# Nanobody variants against a HicB-like antitoxin

The target is a HicB-like antitoxin of toxin-antitoxin system domain-containing protein.

Target sequence: MKTVLYRVILRPEPEGGYTAFVPTLPGCITYGADVDDAMAMAREAIELYVESLVAHGEEVPTEEGTLEYALTVNYAEAAGVNA

Starting nanobody, numbered sequentially along the chain: EVQLVESGGGLVQPGGSLTLSCAASGFTSEIVMMAWYRQAPGKKRELVAGIASLDLIQHMDSVKGRFTISRDNAKNSVYLQMNSLRAEDTAVYYCAAATQTGVDFSLYWGQGTLVTVSS

The predicted pose of the binder on its target:
Amino acid sequence: MKTVLYRVILRPEPEGGYTAFVPTLPGCITYGADVDDAMAMAREAIELYVESLVAHGEEVPTEEGTLEYALTVNYAEAAGVNA
Amino acid sequence: EVQLVESGGGLVQPGGSLTLSCAASGFTSEIVMMAWYRQAPGKKRELVAGIASLDLIQHMDSVKGRFTISRDNAKNSVYLQMNSLRAEDTAVYYCAAATQTGVDFSLYWGQGTLVTVSS
Repeated sequence: MKTVLYRVILRPEPEGGYTAFVPTLPGCITYGADVDDAMAMAREAIELYVESLVAHGEEVPTEEGTLEYALTVNYAEAAGVNA
Repeated sequence: EVQLVESGGGLVQPGGSLTLSCAASGFTSEIVMMAWYRQAPGKKRELVAGIASLDLIQHMDSVKGRFTISRDNAKNSVYLQMNSLRAEDTAVYYCAAATQTGVDFSLYWGQGTLVTVSS
């Protein structure tokens, strides 16, 4: 039995809900109506994706050794060019 | 200009069949996934079926064995064969396509095609 960690990125949609992206699994994308739903959908999508990779004899990508940091930066917001 | 154009929706009787088509154009990056989502009035938009690199197929349990997704990479097109349709399949069906640039994804949507299943 192997345990693999994947990052999940949630992007809010203008119409509501969230698109869930799994950067390390190309095309592993789903949608949920709120954060909890999107994360549940992401878990299912990841499990199916990995099962399909194994069934096709493909290597399962991992995030082993990947580091993630958040940086805060300051910027000057450009004023509109209109008078 | 990126476009996703759906076709094939319509009115069908329960137990009937429809084929949805979606053609992608104007993409400058590799499309890593194409999928069909649906949204019924008052309900959440939900994934119906998707197909990614290496022909990895995802589908919701309620459509398993009834719906089949396929693609034509030469035309950047995806198809959804819908068999044994039920009233609960009534929804607007949206084509979606994703591109990947590093750790970021771009998700594109079509305008949707209406499928109505009524007795």

All structures and outcomes here are a model's predictions, unverified by measurement.

## 1. V103G

Is V103G, in the binder's CDR3, better, worse or a tie?

Prediction: A tie. Removing the valine side chain leaves the binder without a reliable position on the target, just as before. The starting design remains the template, the best design so far, from which each variant is made.

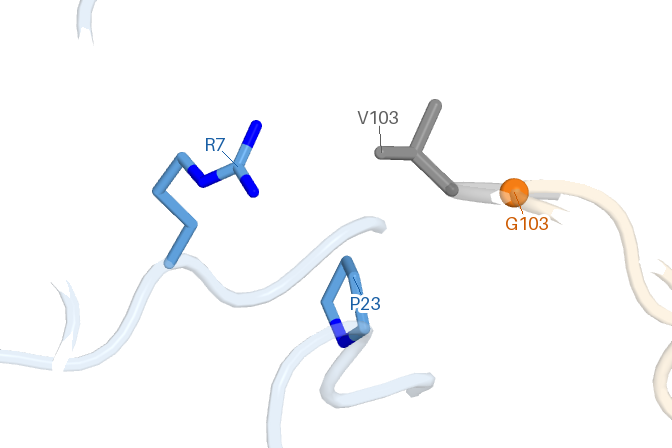
V103G (old side chain gray, new orange) is shown with target Arg7 and Pro23 (blue). Throughout, dashed lines are the polar contacts of just the one model drawn; some don't hold up in repeat predictions, and the text doesn't count them.

## 2. D104S and F105Y

Does the binder attach better after D104S and F105Y?

Prediction: No, about as before. CDR3 loses a negative charge and gains two hydroxyls, but its placement stays uncertain. Neither mutation is kept.

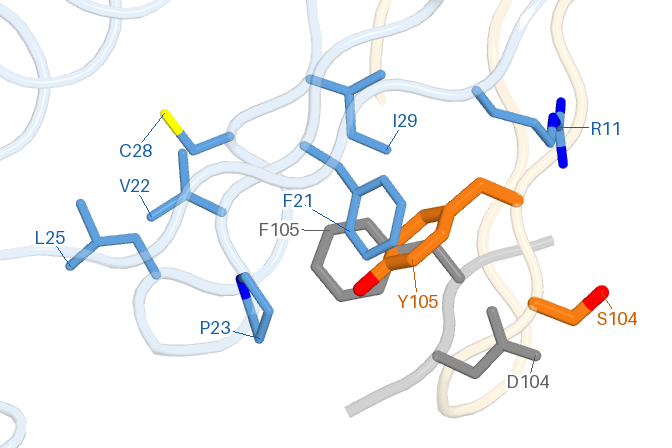
D104S and F105Y appear with target residues including Arg11, Phe21 and Ile29.

## 3. L56A and Q100E

Are L56A and Q100E likely to harm binding?

Prediction: No, likely neutral. Shortening a CDR2 leucine and adding an acid to CDR3 yields no dependable interface, so the template stands.

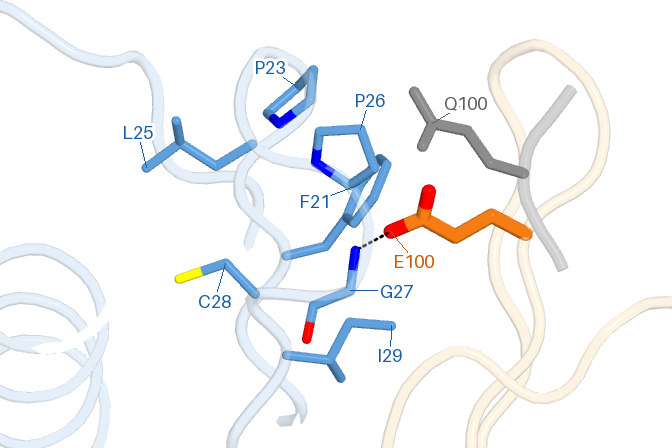
Q100E appears with target residues including Phe21, Pro23 and Gly27.

## 4. D104R

How does D104R rank: better, worse or tied?

Prediction: Tied. Reversing this CDR3 charge leaves the docking unresolved, and the template keeps Asp104.

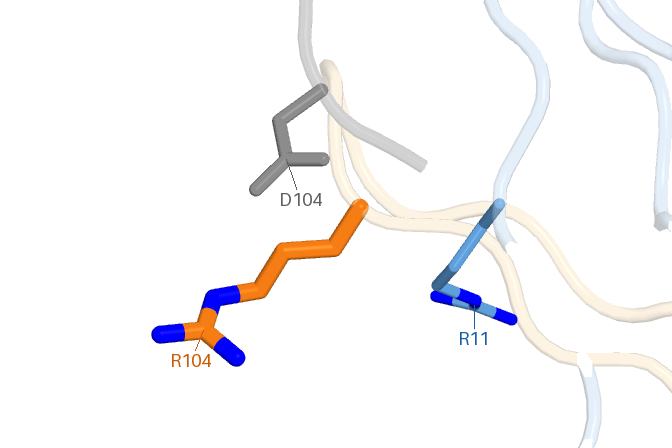
D104R is shown with target Arg11.

## 5. V32H

Does V32H help the binder attach?

Prediction: No, it fares about the same. With a polar ring replacing this CDR1 valine, there is still no trustworthy complex to interpret. Val32 stays.

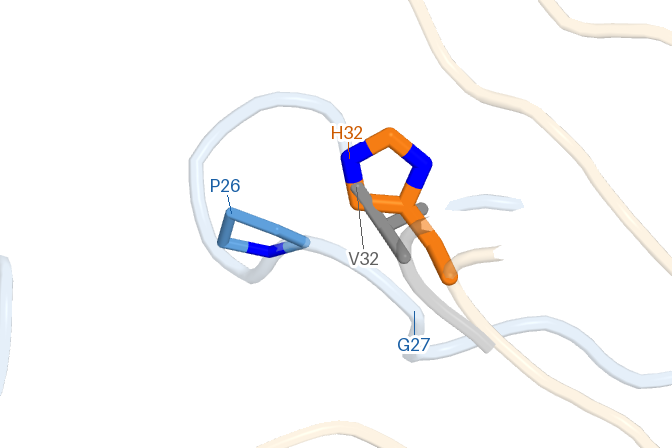
V32H is shown with target Pro26 and Gly27.

## 6. M33N and F105L

Is binding likely to suffer from M33N and F105L?

Prediction: No, it likely benefits greatly, and this variant becomes the template. The binder now takes a well-defined position. In CDR1, Asn33 hydrogen-bonds to the backbone of target Gly27 and lies against that residue and Ile29. In CDR3, Leu105 rests on target Phe21 and Ile29, while its backbone hydrogen-bonds to target Arg11.

A short amide plausibly suits the exposed backbone, and leucine the hydrophobic patch, but neither mutation can be credited alone.

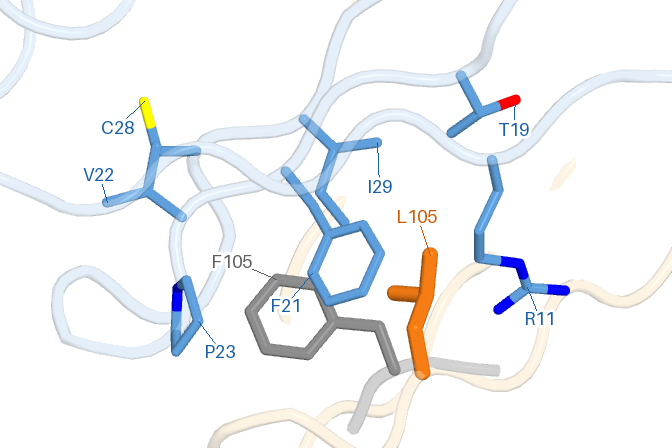
F105L appears with target residues including Arg11, Phe21 and Ile29.

## 7. S53P and I57K

Is the variant with S53P and I57K better, worse or a tie?

Prediction: Better, and both CDR2 mutations join the template. Binder Ser53 has no consistent partner, whereas Pro53 nestles against target Gly27 and Tyr49. Binder Leu54 also gains contact with target His56. Lys57, like the isoleucine it replaces, only grazes target Leu48. Proline may fill a gap and stiffen the loop, though its share is not isolated.

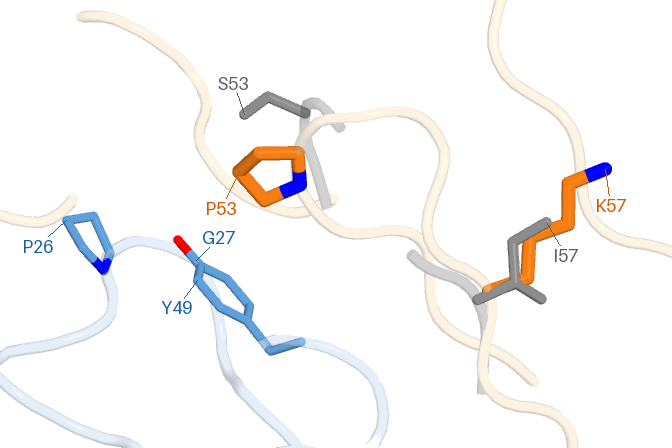
S53P and I57K are shown with target Pro26, Gly27 and Tyr49.

## 8. K57H

Does the binder hold the target better with K57H?

Prediction: No, far less well, so Lys57 stays. Both side chains merely brush target Leu48, which does not explain so large a drop. Binder Pro53 loses its contact with target Gly27, hinting at an indirect effect on CDR2.

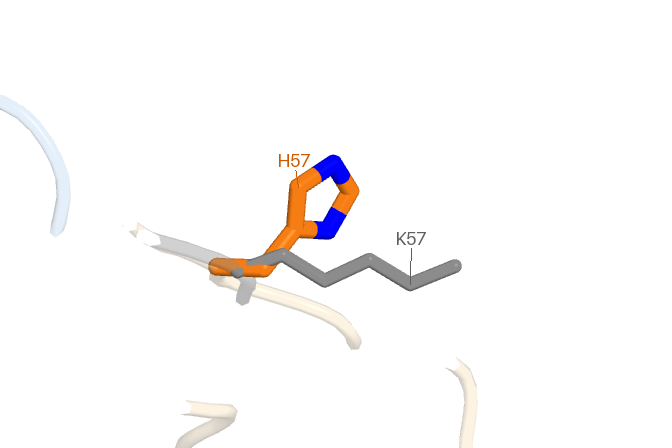
K57H is shown with no target residue near enough to draw.

## 9. Q100E and L105F

Are Q100E and L105F likely to be harmful?

Prediction: Yes, likely very harmful, and neither is kept. Binder Gln100 hydrogen-bonds to the backbones of target Val22 and Gly27; Glu100 keeps only the Gly27 bond and leans on target Phe21. Binder Phe105 retains the backbone bond to target Arg11 and spreads over Ile9, Arg11, Thr19 and Phe21, but leaves Ile29.

The binder shifts, gaining contacts such as a hydrogen bond from its Tyr37 to target Thr30, while its Asn33, Leu54 and Leu56 lose target Ile29, His56 and Leu48, respectively. The larger ring or the new charge may disturb the overall fit.

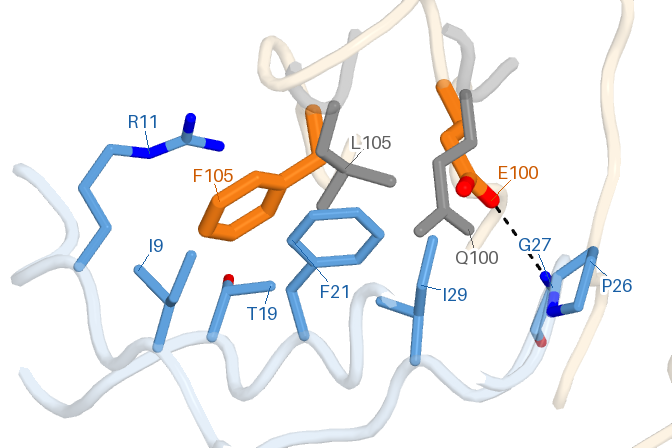
Q100E and L105F appear with target residues including Arg11, Phe21 and Gly27.

## 10. P53N and A98M

Do P53N and A98M come out better, worse or tied?

Prediction: Far worse, so the template is unchanged. Its Pro53 sits against target Gly27 and Tyr49, and its CDR3 Ala98 skims target Ile29, but the variant cannot be placed reliably. Losing proline's rigidity or crowding the interface with methionine could be responsible.

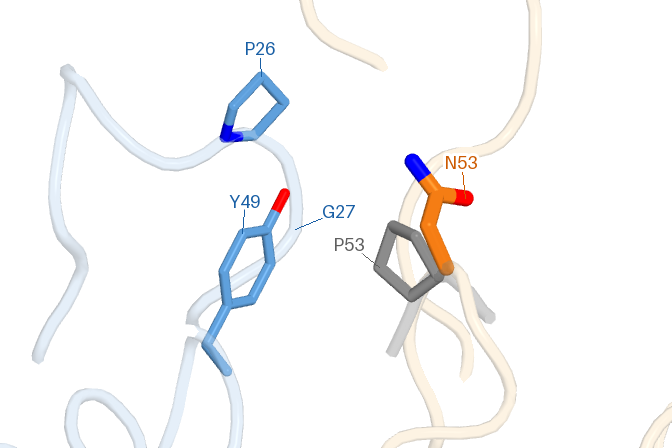
P53N is shown with target Pro26, Gly27 and Tyr49.

## 11. L54I and L107V

Does attachment improve after L54I and L107V?

Prediction: No, the binder attaches less well, and both are dropped. In CDR2, Ile54 trades target His56 for Tyr49, Ser52 and Leu53, adding a backbone hydrogen bond to Ser52. In CDR3, the shorter Val107 gives up target Thr19 and scarcely reaches Arg11.

Binder Leu105 gains packing against target Arg11, but binder Pro53 and Leu56 lose target Gly27 and Ser52, respectively. The new contacts apparently fail to repay those losses.

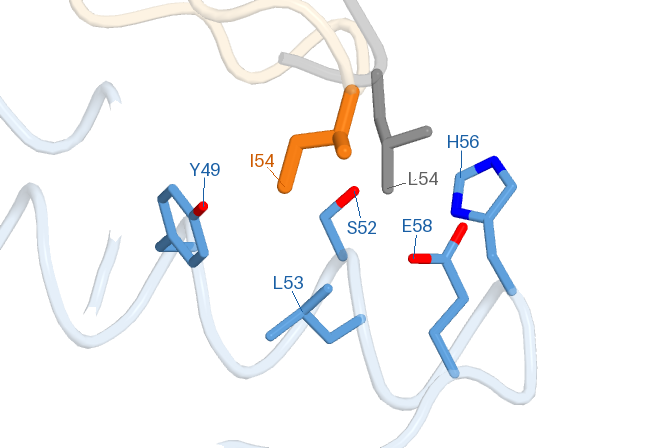
L54I appears with target residues including Tyr49, Ser52 and His56.

## 12. V32P and L54I

Would V32P with L54I be expected to hurt binding?

Prediction: Yes, severely, so the template stands. Its Val32 touches target Gly27 and its Leu54 touches target His56, whereas the variant has no convincing docked position. Since the previous variant still docks with Ile54, proline distorting CDR1 is a reasonable but unproven explanation.

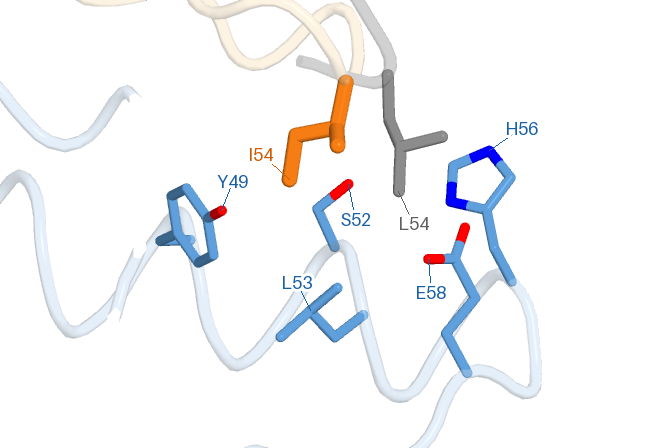
L54I is shown with target residues including Tyr49, Leu53 and His56.

## 13. L56D and L107E

Which label fits L56D with L107E: better, worse or tie?

Prediction: Worse by a wide margin, and neither is retained. The template's Leu56 covers Leu48, Tyr49 and Ser52 on a target helix, and its Leu107 meets target Thr19. With acids at both positions, no clear binding arrangement emerges, perhaps because burying charge is costly.

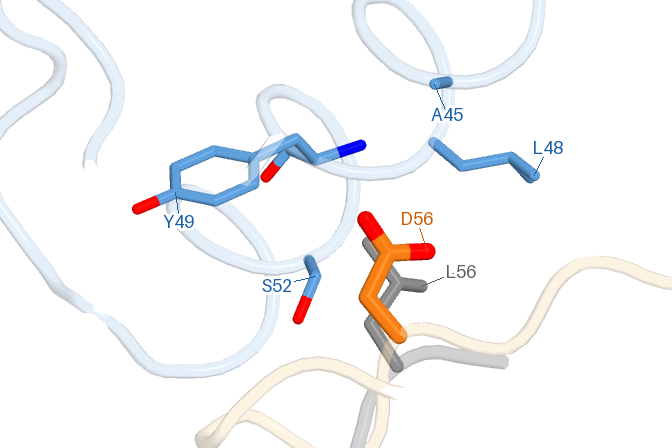
L56D, overlaid on the template's pose, is shown with target Ala45, Leu48, Tyr49 and Ser52.

## 14. L105Y and L107E

Does the binder attach better with L105Y and L107E?

Prediction: No, less well, so both leucines stay. Binder Tyr105 still meets target Phe21 and Ile29 and now rests against Arg11, but loses the backbone hydrogen bond to it. Binder Glu107 leaves target Thr19 and lies near target Glu13, where like charges probably repel. Either change could account for the decline.

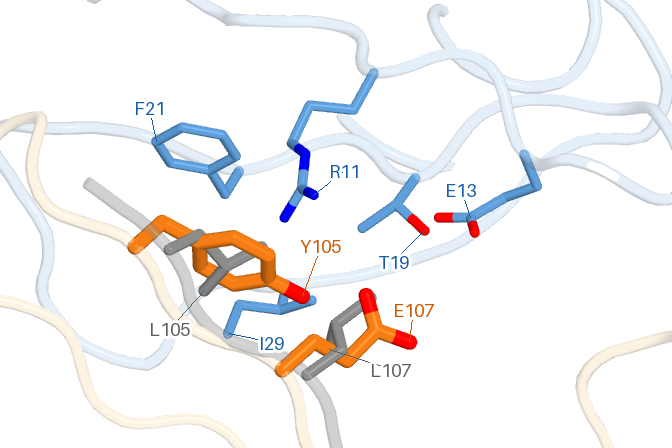
L105Y and L107E appear with target residues including Arg11, Glu13 and Phe21.

## 15. L56F and L105G

Are L56F and L105G likely to weaken binding?

Prediction: Yes, likely by a lot, and both are discarded. The binder's placement becomes uncertain. Phenylalanine may fit poorly where binder Leu56 meets target Leu48, Tyr49 and Ser52, while glycine removes the side chain covering target Phe21 and Ile29. Their effects cannot be separated.

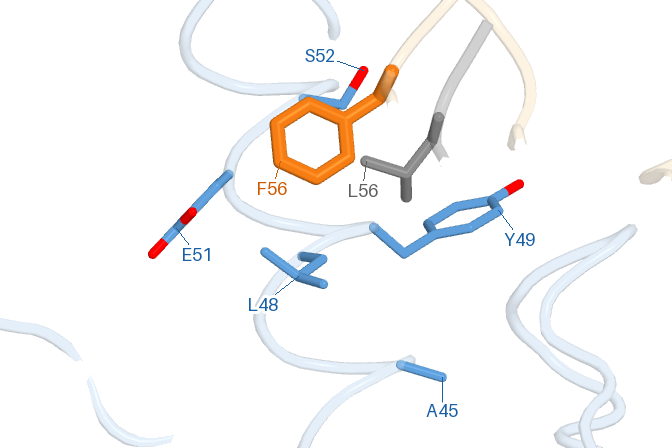
L56F appears with target residues including Leu48, Tyr49 and Ser52.

## 16. Q58R

Is Q58R better, worse or a tie?

Prediction: Better, and it enters the template. In CDR2, Gln58 hydrogen-bonds to target Thr30, Glu44 and the Met41 backbone, and rests against Met41. Arg58 preserves the Thr30 and Met41 interactions, forms a salt bridge with Glu44, and stretches along target Glu44, Ala45 and Leu48. Binder Leu54 also gains target Leu53. Arginine's length and positive charge both seem to suit this helix.

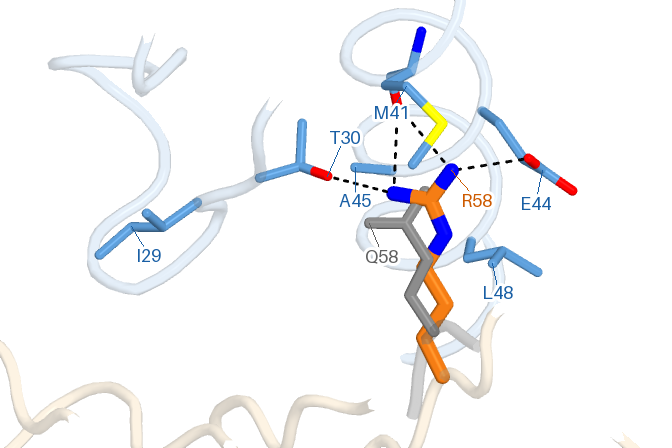
Q58R appears with target residues including Thr30, Met41, Glu44 and Leu48.

## What does this target want from a binder?

The best design carries M33N, S53P, I57K, Q58R and F105L. It ranks far above the start and has a confidently predicted interface.

Final sequence: EVQLVESGGGLVQPGGSLTLSCAASGFTSEIVNMAWYRQAPGKKRELVAGIAPLDLKRHMDSVKGRFTISRDNAKNSVYLQMNSLRAEDTAVYYCAAATQTGVDLSLYWGQGTLVTVSS

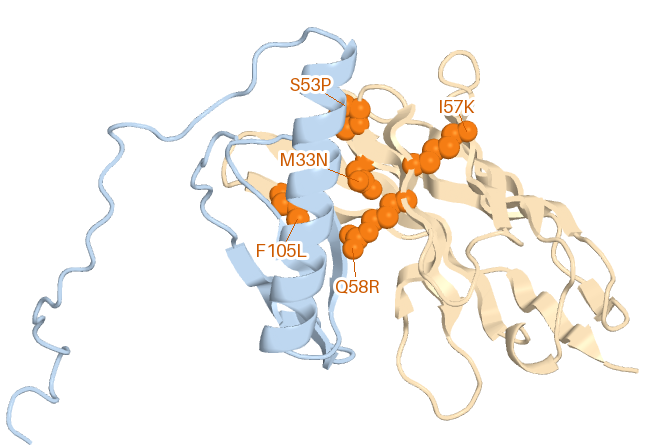
The final complex shows the target in pale blue and the binder in pale orange, with side chains that differ from the start as orange spheres.

Along the target's helix, the predictions favor a long, positive Arg58 opposite target Glu44, the only gain traced to a single mutation. Binder Leu54 and Leu56 supply aliphatic packing nearby.

Around target Gly27, they favor compact nonpolar side chains at binder Val32 and Pro53, with neutral amides at Asn33 and Gln100 bonding to the target's backbone. On the target's strands, they favor binder Leu105 over target Phe21 and Ile29, and binder Leu107 beside target Thr19.

The predictions disfavor histidine at binder position 57, despite its minimal contact. On the evidence of paired mutations only, they also discourage acids at binder positions 56, 100 and 107, aromatics or glycine at 105, and disturbing the fit at 32, 53, 54 and 56.